# Mutational analysis of a nanobody against a DUF4198 protein

The target is a DUF4198 domain-containing protein from Acidobacteriota.

Target sequence: MIKRCLLLLSFVTLAAASNFHIDLYQPTIVNGTTLKPGEARLELKENKAVLKQGKTTVEALVKVENAREKFPYTTVGYKEANHQIKDICLAGTTTRLVFE

Starting nanobody, numbered sequentially like the target: QVQLQESGGGLVQAGGSLRLSCAASGNNIRVLIGGWYRQAPGKEREFVASIARDGTAVYADSVKGRFTISRDNAKNTVYLQMNSLKPEDTAVYYCAVNVYYSGGGSPPYLYWGQGTQVTVSS

Predicted complex (target, then binder):
């Protein structure tokens, strides 16, 4: 008797990379590079954030953290010294990116 | 709740000076980064200057050498000294402040002032 598993739980393949629109309202230092205030694009590749602004591209390692609730809007956090980025909370997700 | 009170705008002749102030109030808040933006009619809002908690300041190229941003942490207040004003500086100036709460935990939020008009006549 051949057992039919008709209910294969399909593996939901979560995309490893996602693209986000980020508005920078402050000068933002990422991995030693200063991004100007304005629009930037963020691509998340596993634990690497790729930020693009015009011709400038900056890559940085991030820790991905998950909040209990979805963020209502995107926020960019800063360290206490100068304009160094601390984290990004992504709107419509529970995802917080913590910069090293 | 955080409230921002802007003051110091007005009408001035070209070459004159104005000093803008932005006082942040709210329970147990601290200013992390204070900044100023401006918007002329029909134009996009543009960055003017910002100052980090350690006093590090960044300026738009169009205002370097003429404008000075400063802060008074005891008063949760950010200042913009505007010298050698030009007609091109005419705009509504908005204070923009990242705050965080003493006691921590929450990410900082960006708050905007109501705007103050600066008009520079030729």
């Amino acid at each position: 008797m051949i057992k039919r598993c008709l209910l294969l739980l399909s593996f939901v393949t979560l995309a490893a990379a996602s693209n986000f629109h980020i508005d920078l309202y402050q000068p933002t230092i990422v991995n030693g590079t200063t991004l100007k205030p304005g629009e930037a694009r963020l691509e998340l590749k596993e634990n690497k954030a790729v930020l693009k602004q015009g011709k400038t591209t900056v890559e940085a390692l991030v820790k991905v953290e998950n909040a209990r609730e979805k963020f209502p809007y995107t926020t960019v956090g800063y360290k206490e010294a100068n304009h160094q980025i601390k984290d990004i909370c992504l709107a419509g997700t529970t995802t917080r990116l913590v910069f090293e | 709740q955080v409230q921002l009170q802007e003051s110091g705008g007005g009408l001035v002749q070209a070459g004159g000076s104005l000093r803008l102030s932005c006082a942040a109030s709210g329970n147990n808040i601290r200013v992390l980064i204070g900044g100023w933006y401006r918007q002329a009619p029909g134009k996009e809002r543009e960055f003017v200057a910002s100052i980090a908690r350690d006093g590090t300041a960044v300026y738009a190229d169009s205002v370097k050498g003429r404008f000075t941003i400063s802060r008074d942490n005891a008063k949760n207040t950010v200042y913009l000294q505007m010298n050698s004003l030009k007609p091109e500086d005419t705009a509504v100036y908005y204070c923009a402040v990242n705050v965080y709460y003493s006691g921590g935990g929450s990410p900082p939020y960006l708050y905007w002032g109501q705007g103050t008009q600066v008009t520079v006549s030729s």

All structures and effects described here are computed predictions of the binding interface, not measurements.

## L110S

Leu110, in the binder's CDR3, rests against target Tyr25. With serine in its place, predicted affinity is lower, and the starting design remains the parent. The variant cannot be placed reliably on the target, probably because a small polar side chain covers the aromatic ring poorly.

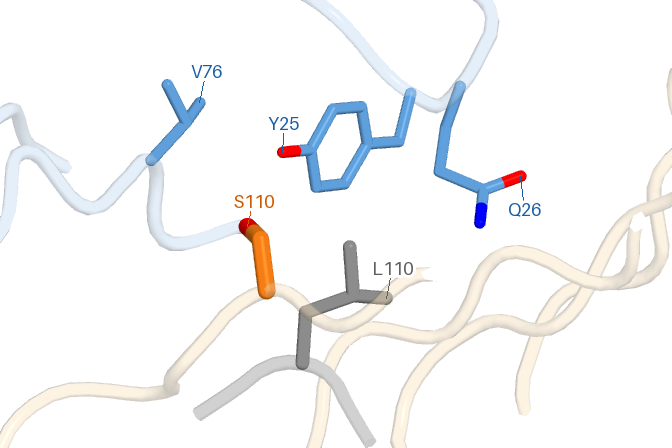
L110S beside target Tyr25, Gln26 and Val76, with the old side chain in gray, the new one in orange and target residues in blue. These views use one predicted model apiece and draw its polar contacts as dashes; only those that persist from model to model count as bonds in the text.

## R53Y + Y109T

Binder Arg53 in CDR2 lies against target Glu80, while Tyr109 in CDR3 contacts target Tyr73 and Thr75. Predicted affinity is higher, and this variant becomes the parent. Tyr53 keeps the Glu80 contact, Thr109 has no lasting partner, and binder Ala52 now reaches target His83. Neither a positive charge at 53 nor a ring at 109 appears essential, although the gain cannot be assigned to either mutation.

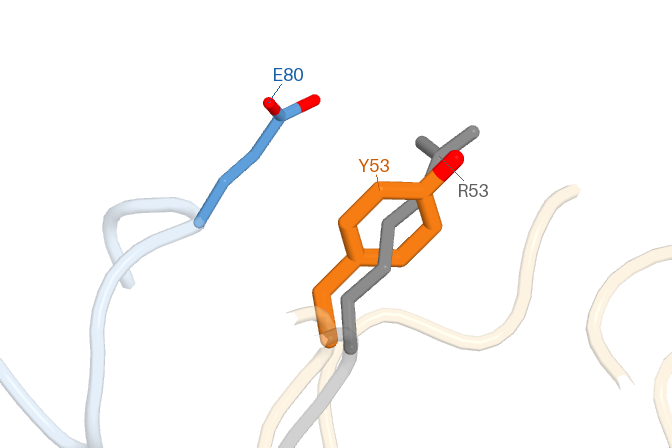
R53Y next to target Glu80.

## S50G + A96D

Binder Ser50 in CDR2 hydrogen-bonds to target His83, and Ala96 in CDR3 grazes target Gln26. The pair gives much lower predicted affinity and is discarded. No dependable binding mode emerges. Glycine removes the bonding hydroxyl, and aspartate may bury an unpaired charge.

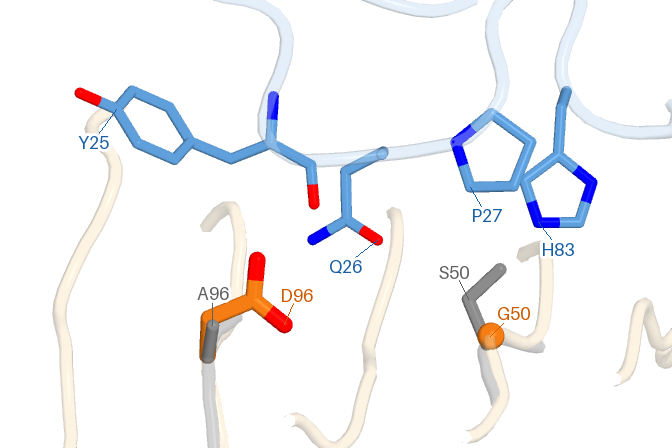
S50G + A96D, overlaid on the parent's pose, with target Tyr25, Gln26, Pro27 and His83.

## A52R + Y53S

In CDR2, binder Ala52 sits against target Asn82 and His83, and Tyr53 against target Glu80. Predicted affinity is far lower, so the parent stays. The variant's placement is uncertain. Arginine may be too long for the space that holds a methyl group, while serine offers Glu80 little surface.

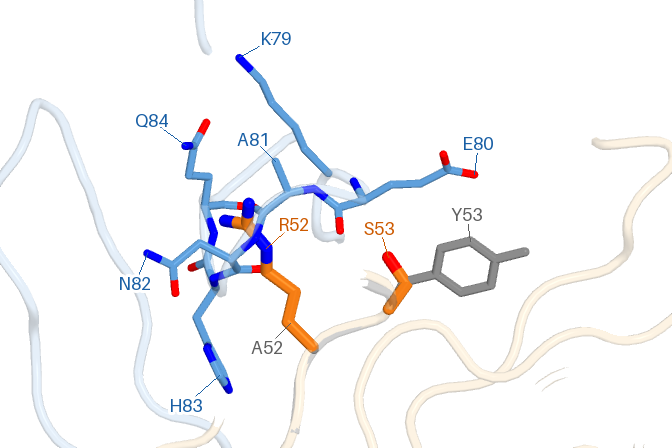
A52R + Y53S, overlaid on the parent's pose, along target Lys79 to Gln84.

## L32F + G35P + Y53F

In CDR1, binder Leu32 contacts target Tyr78 and Glu80, and Gly35 just reaches target Gln26. Binder Tyr53 also meets Glu80. This variant has much lower predicted affinity and is set aside. Its complex is poorly defined. Proline could distort the strand at 35, though the added bulk at 32 or the missing hydroxyl at 53 may also contribute.

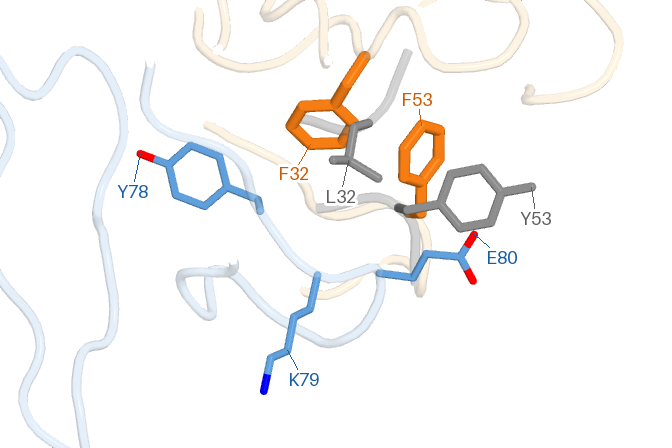
L32F and Y53F, overlaid on the parent's pose, near target Tyr78, Lys79 and Glu80.

## D54N + A96H

Binder Asp54 in CDR2 contacts target Ala81 and hydrogen-bonds to the backbone of target Asn82, while its own backbone bonds to that of target Glu80. Binder Ala96 lightly touches target Gln26. Predicted affinity falls far lower, and neither mutation is kept. No clear docking geometry results. Asparagine generally accepts hydrogen bonds less strongly than aspartate, and a rigid ring may fit badly at 96.

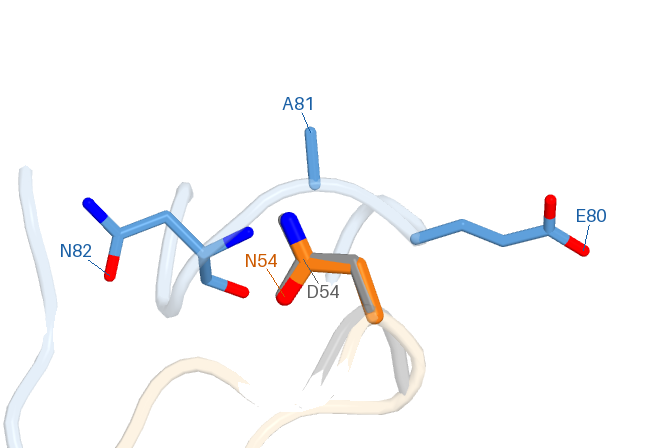
D54N, overlaid on the parent's pose, with target Glu80, Ala81 and Asn82.

## S50T + A52Y

Binder Ser50 and Ala52 both meet target His83, and Ala52 also touches target Asn82. With both enlarged, predicted affinity is much lower and the parent is unchanged. The model cannot settle on an orientation. Threonine retains a hydroxyl, so crowding is a plausible cause, particularly from the tyrosine.

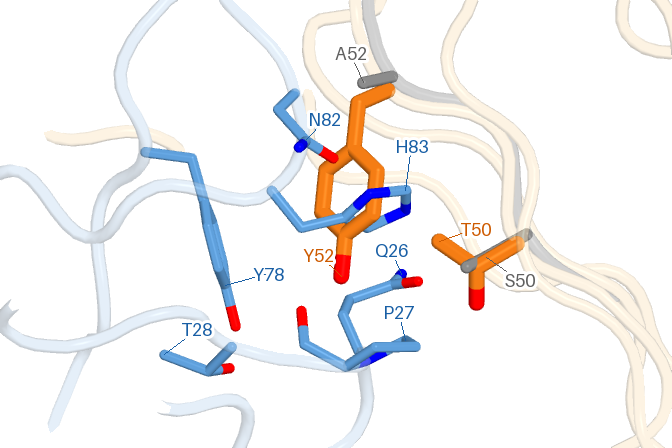
S50T + A52Y, overlaid on the parent's pose, near target Gln26, Pro27, Asn82 and His83.

## S50Y + T56I + L110I

Binder Ser50 bonds to target His83, Thr56 in CDR2 leans on target Asn82, and Leu110 covers target Tyr25. The combination is rejected, with far lower predicted affinity. It yields no trustworthy complex. Tyrosine probably overfills the serine's site, but the isoleucines also remove a polar group at 56 and alter the shape at 110.

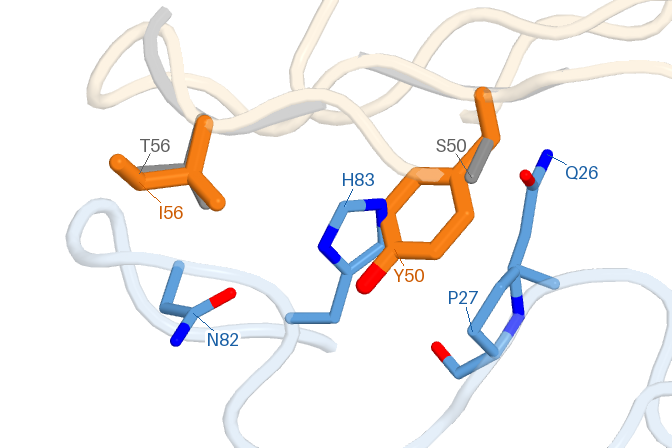
S50Y and T56I, overlaid on the parent's pose, with target Gln26, Pro27, Asn82 and His83.

## A96R

Binder Ala96 makes only marginal contact with target Gln26. Arginine alone makes predicted affinity much lower, and alanine is retained. The binding mode becomes uncertain, suggesting that this site cannot accommodate so long and charged a side chain.

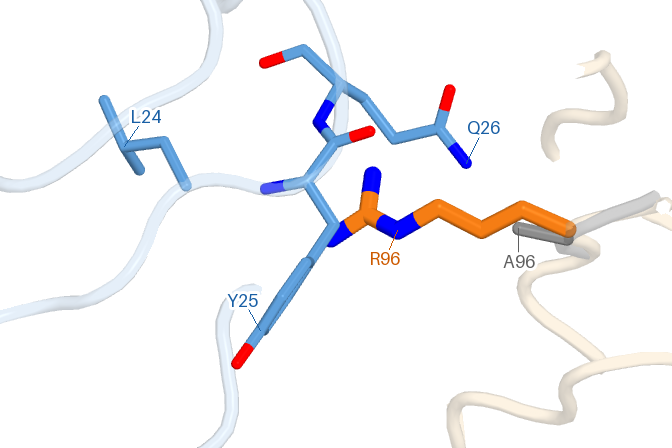
A96R, overlaid on the parent's pose, beside target Leu24, Tyr25 and Gln26.

## I33A + P107L

Binder Ile33 in CDR1 nestles against target Gln26, Tyr78 and His83, while Pro107 in CDR3 skims target Thr75. Predicted affinity is lower, and the parent stands. The nanobody docks differently, with Ala33 on target Tyr25 and Leu107 on target His21. Shortening Ile33 may remove an anchor for the original orientation, although replacing the proline could also reshape CDR3.

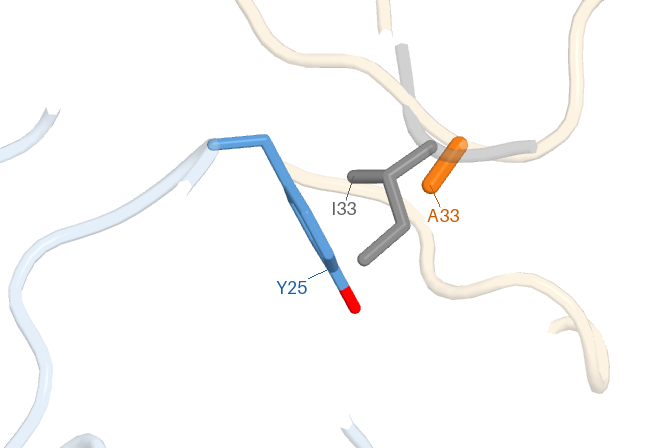
I33A near target Tyr25, with the parent overlaid on the variant's pose.

## L32I + N98D

Binder Leu32 contacts target Tyr78 and Glu80. Asn98 in CDR3 hydrogen-bonds to target Gln26 and also touches Tyr78. These mutations give higher predicted affinity, and both are carried forward. Asp98 preserves the asparagine's contacts, while Ile32 keeps Tyr78 but loses Glu80. Both replacements conserve size, and the contacts do not explain the gain.

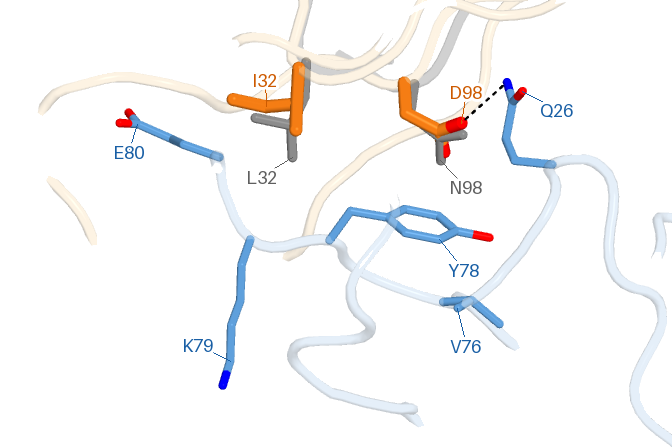
L32I + N98D with target Gln26, Val76, Tyr78 and Glu80.

## I51L

Binder Ile51 in CDR2 only brushes target His83. Predicted affinity is much lower with leucine, so isoleucine stays. The faint contact persists, and binder Ser50 even gains a hydrogen bond to target Gln26, leaving the loss unexplained by contacts. The beta-branched side chain may help support CDR2 from within the nanobody.

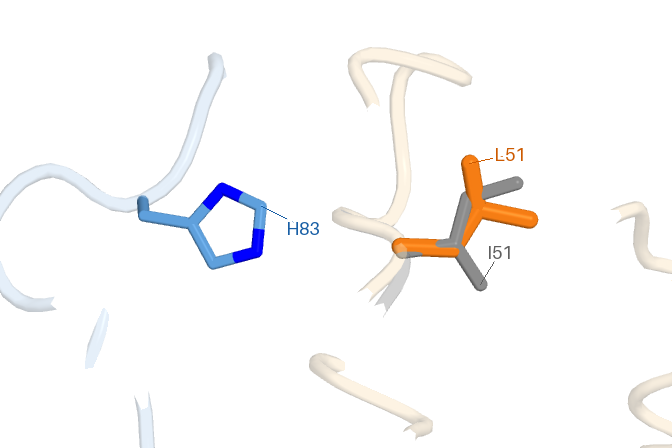
I51L near target His83.

## I33Y + D54S

Binder Ile33 fits against target Gln26, Tyr78 and His83, and Asp54 holds the target loop from Glu80 to Asn82. The variant shows far lower predicted affinity and is dropped. Its position on the target is unresolved. Tyrosine may not fit the isoleucine's site, and serine may be too short to reach the Asn82 backbone.

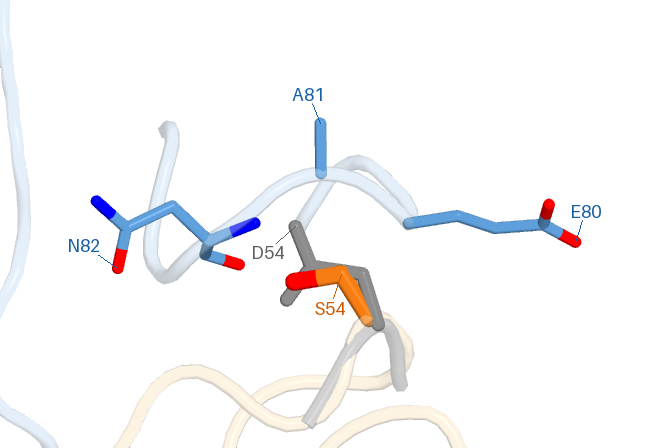
D54S, overlaid on the parent's pose, with target Glu80, Ala81 and Asn82.

## L110S in the current parent

Binder Leu110 still lies against target Tyr25. Here serine gives much lower predicted affinity, and leucine is kept. Ser110 forms no persistent target contact. Two backgrounds now support the inference that Tyr25 needs nonpolar cover from this position.

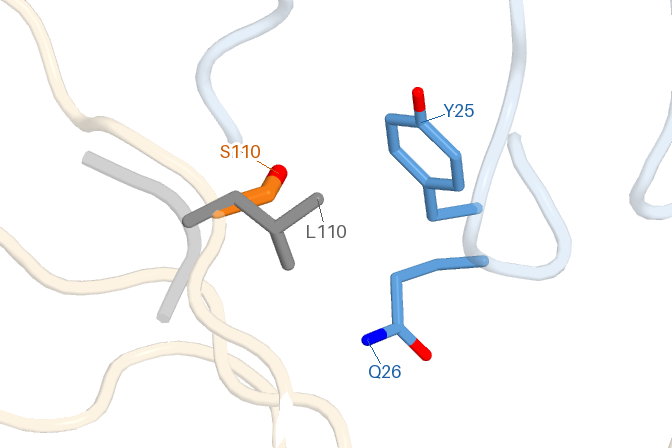
L110S beside target Tyr25 and Gln26.

## V58I + Y100E + G104S

Binder Val58 in CDR2 contacts target Pro27 and His83. In CDR3, Tyr100 grazes target Lys86, and Gly104 has no regular partner. Predicted affinity is higher, making this variant the parent.

Ile58 keeps both contacts, Glu100 forms a salt bridge with Lys86, and Ser104 remains free. Binder Arg30 and Ile32 gain contact with target Glu80, and binder Ser50 bonds to target Gln26, while binder Asp98 loosens from target Tyr78. Charge pairing and fuller packing at 58 are plausible contributors, but neither is tested alone.

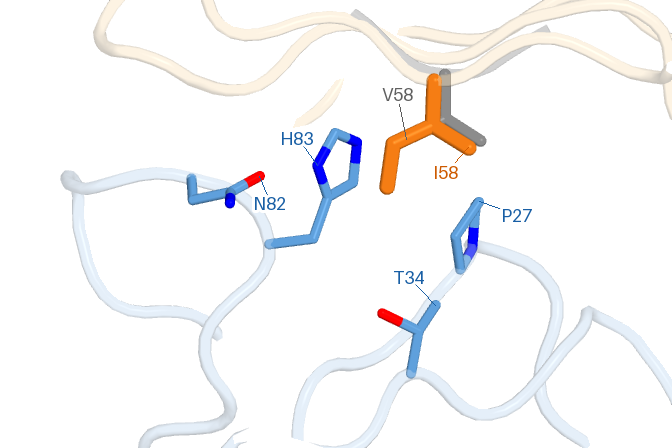
V58I with target Pro27, Thr34, Asn82 and His83.

## A96Q

Binder Ala96 now hydrogen-bonds to target Gln26 through its backbone. Glutamine yields higher predicted affinity and joins the parent. Gln96 bonds to Gln26, while binder Asp98 gives up its bond to that residue and binder Ser50 packs less against target His83. A flexible, neutral amide can both donate and accept hydrogen bonds, which may explain why it suits a site where the aspartate, histidine and arginine variants fare poorly.

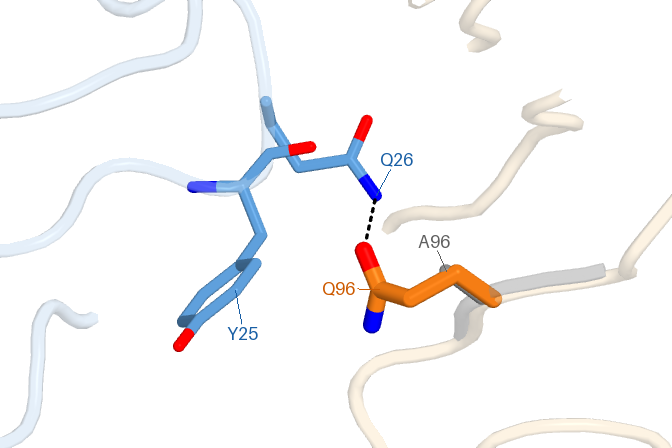
A96Q beside target Tyr25 and Gln26.

## Y53T + D98F + P107I

Binder Tyr53 contacts target Glu80, Asp98 lies at the fringe of target Gln26, Val76 and Tyr78, and Pro107 rests on target Thr75 and Cys89. Predicted affinity is much lower, and the parent is retained.

Thr53 keeps Glu80 and adds a backbone hydrogen bond to it, Phe98 presses on Gln26 and Tyr78, and binder Gln96 bonds to the backbone of target Tyr25. However, Ile107 loses Cys89, binder Arg30 and Ile32 lose Glu80, and Ile32 also loses Tyr78. The bulky phenylalanine may displace CDR1, though any of these mutations could be responsible.

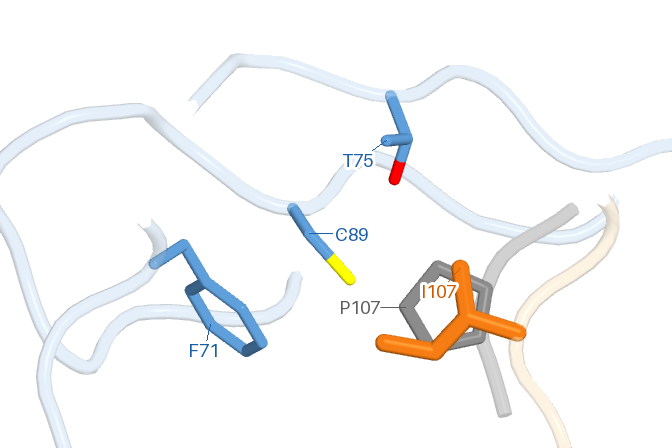
P107I near target Phe71, Thr75 and Cys89.

## I58F

Binder Ile58 sits against target Pro27 and His83. With phenylalanine, predicted affinity is lower, so the mutation is not adopted. The ring keeps both partners and reaches target Ile29 and Thr34, and the apparently intermittent salt bridge from binder Glu100 to target Lys86 reappears. Binder Ser50, however, loses Pro27. The wider contact may come at the cost of a close fit nearby.

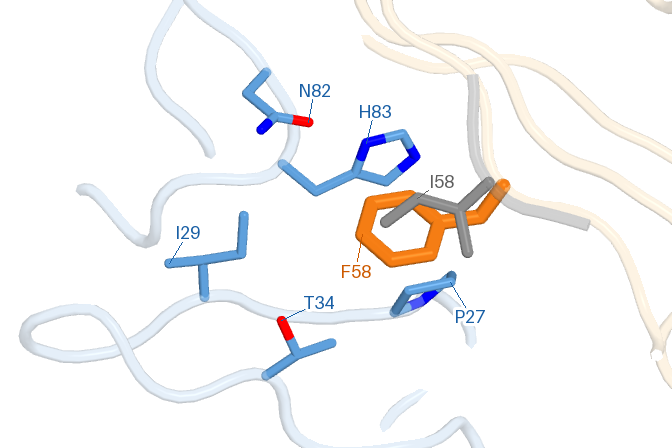
I58F with target Pro27, Ile29, Thr34 and His83.

## S50R + D98S

Binder Ser50 hydrogen-bonds to target Gln26 and His83 and touches target Pro27. Binder Asp98 lightly contacts target Gln26, Val76 and Tyr78. Predicted affinity ends up far lower, and the parent stays. No reliable complex is obtained. Arginine probably crowds the serine's site and disrupts its bonds, although an effect of Ser98 cannot be excluded.

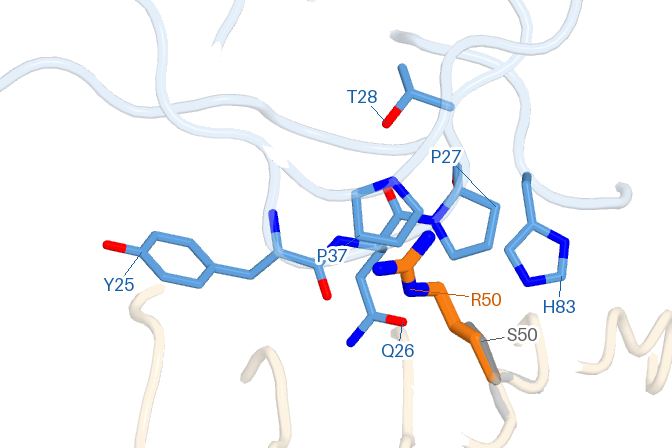
S50R, overlaid on the parent's pose, near target Tyr25, Gln26, Pro27 and His83.

## Final design

The best design carries L32I + R53Y + V58I + A96Q + N98D + Y100E + G104S + Y109T. Its predicted affinity is far higher than that of the starting nanobody, and its interface is modelled with confidence.

Final sequence: QVQLQESGGGLVQAGGSLRLSCAASGNNIRVIIGGWYRQAPGKEREFVASIAYDGTAIYADSVKGRFTISRDNAKNTVYLQMNSLKPEDTAVYYCQVDVEYSGSGSPPTLYWGQGTQVTVSS

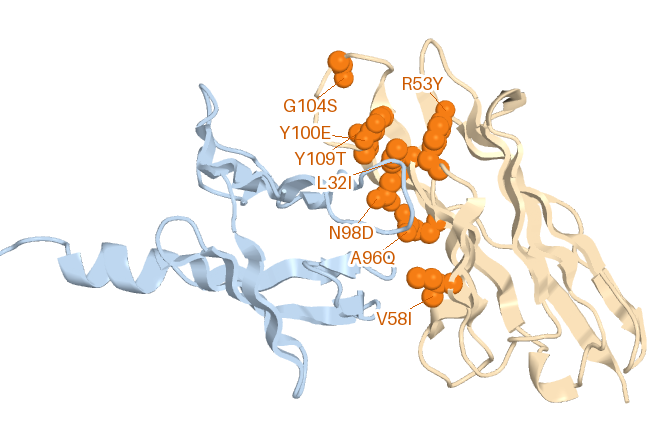
The final complex, with the target in pale blue, the binder in pale orange and side chains that differ from the start as orange spheres.

## What the predictions favor

Around target Tyr25, Gln26 and Pro27, the predictions favor nonpolar cover combined with neutral hydrogen bonding. Binder Leu110, Trp112 and Tyr37 surround Tyr25, Gln96 bonds to Gln26, and Phe47 and a medium aliphatic residue at 58 meet Pro27. Single mutations argue against binder Ser110, Arg96, Phe58 and Leu51.

Along target Tyr78 to His83, the predictions favor aliphatic residues at binder positions 32 and 33, small Ser50 and Ala52 beside His83, and Asp54 and Thr56 against Asn82. Binder Tyr53 rests on target Glu80, which also forms a salt bridge with binder Arg30. Every variant that changes binder position 33, 50, 52 or 54 has lower predicted affinity, so these residues are best preserved, though none is tested alone.

At the edge, binder Pro107 and Pro108 cover target Thr75, Gly77 and Cys89, and both variants that replace Pro107 do worse. Glutamate at binder position 100 may help near target Lys86, but its salt bridge is not a steady feature of the final model. Overall, the predictions favor a close fit and matched polar groups over bulky side chains that simply add contacts.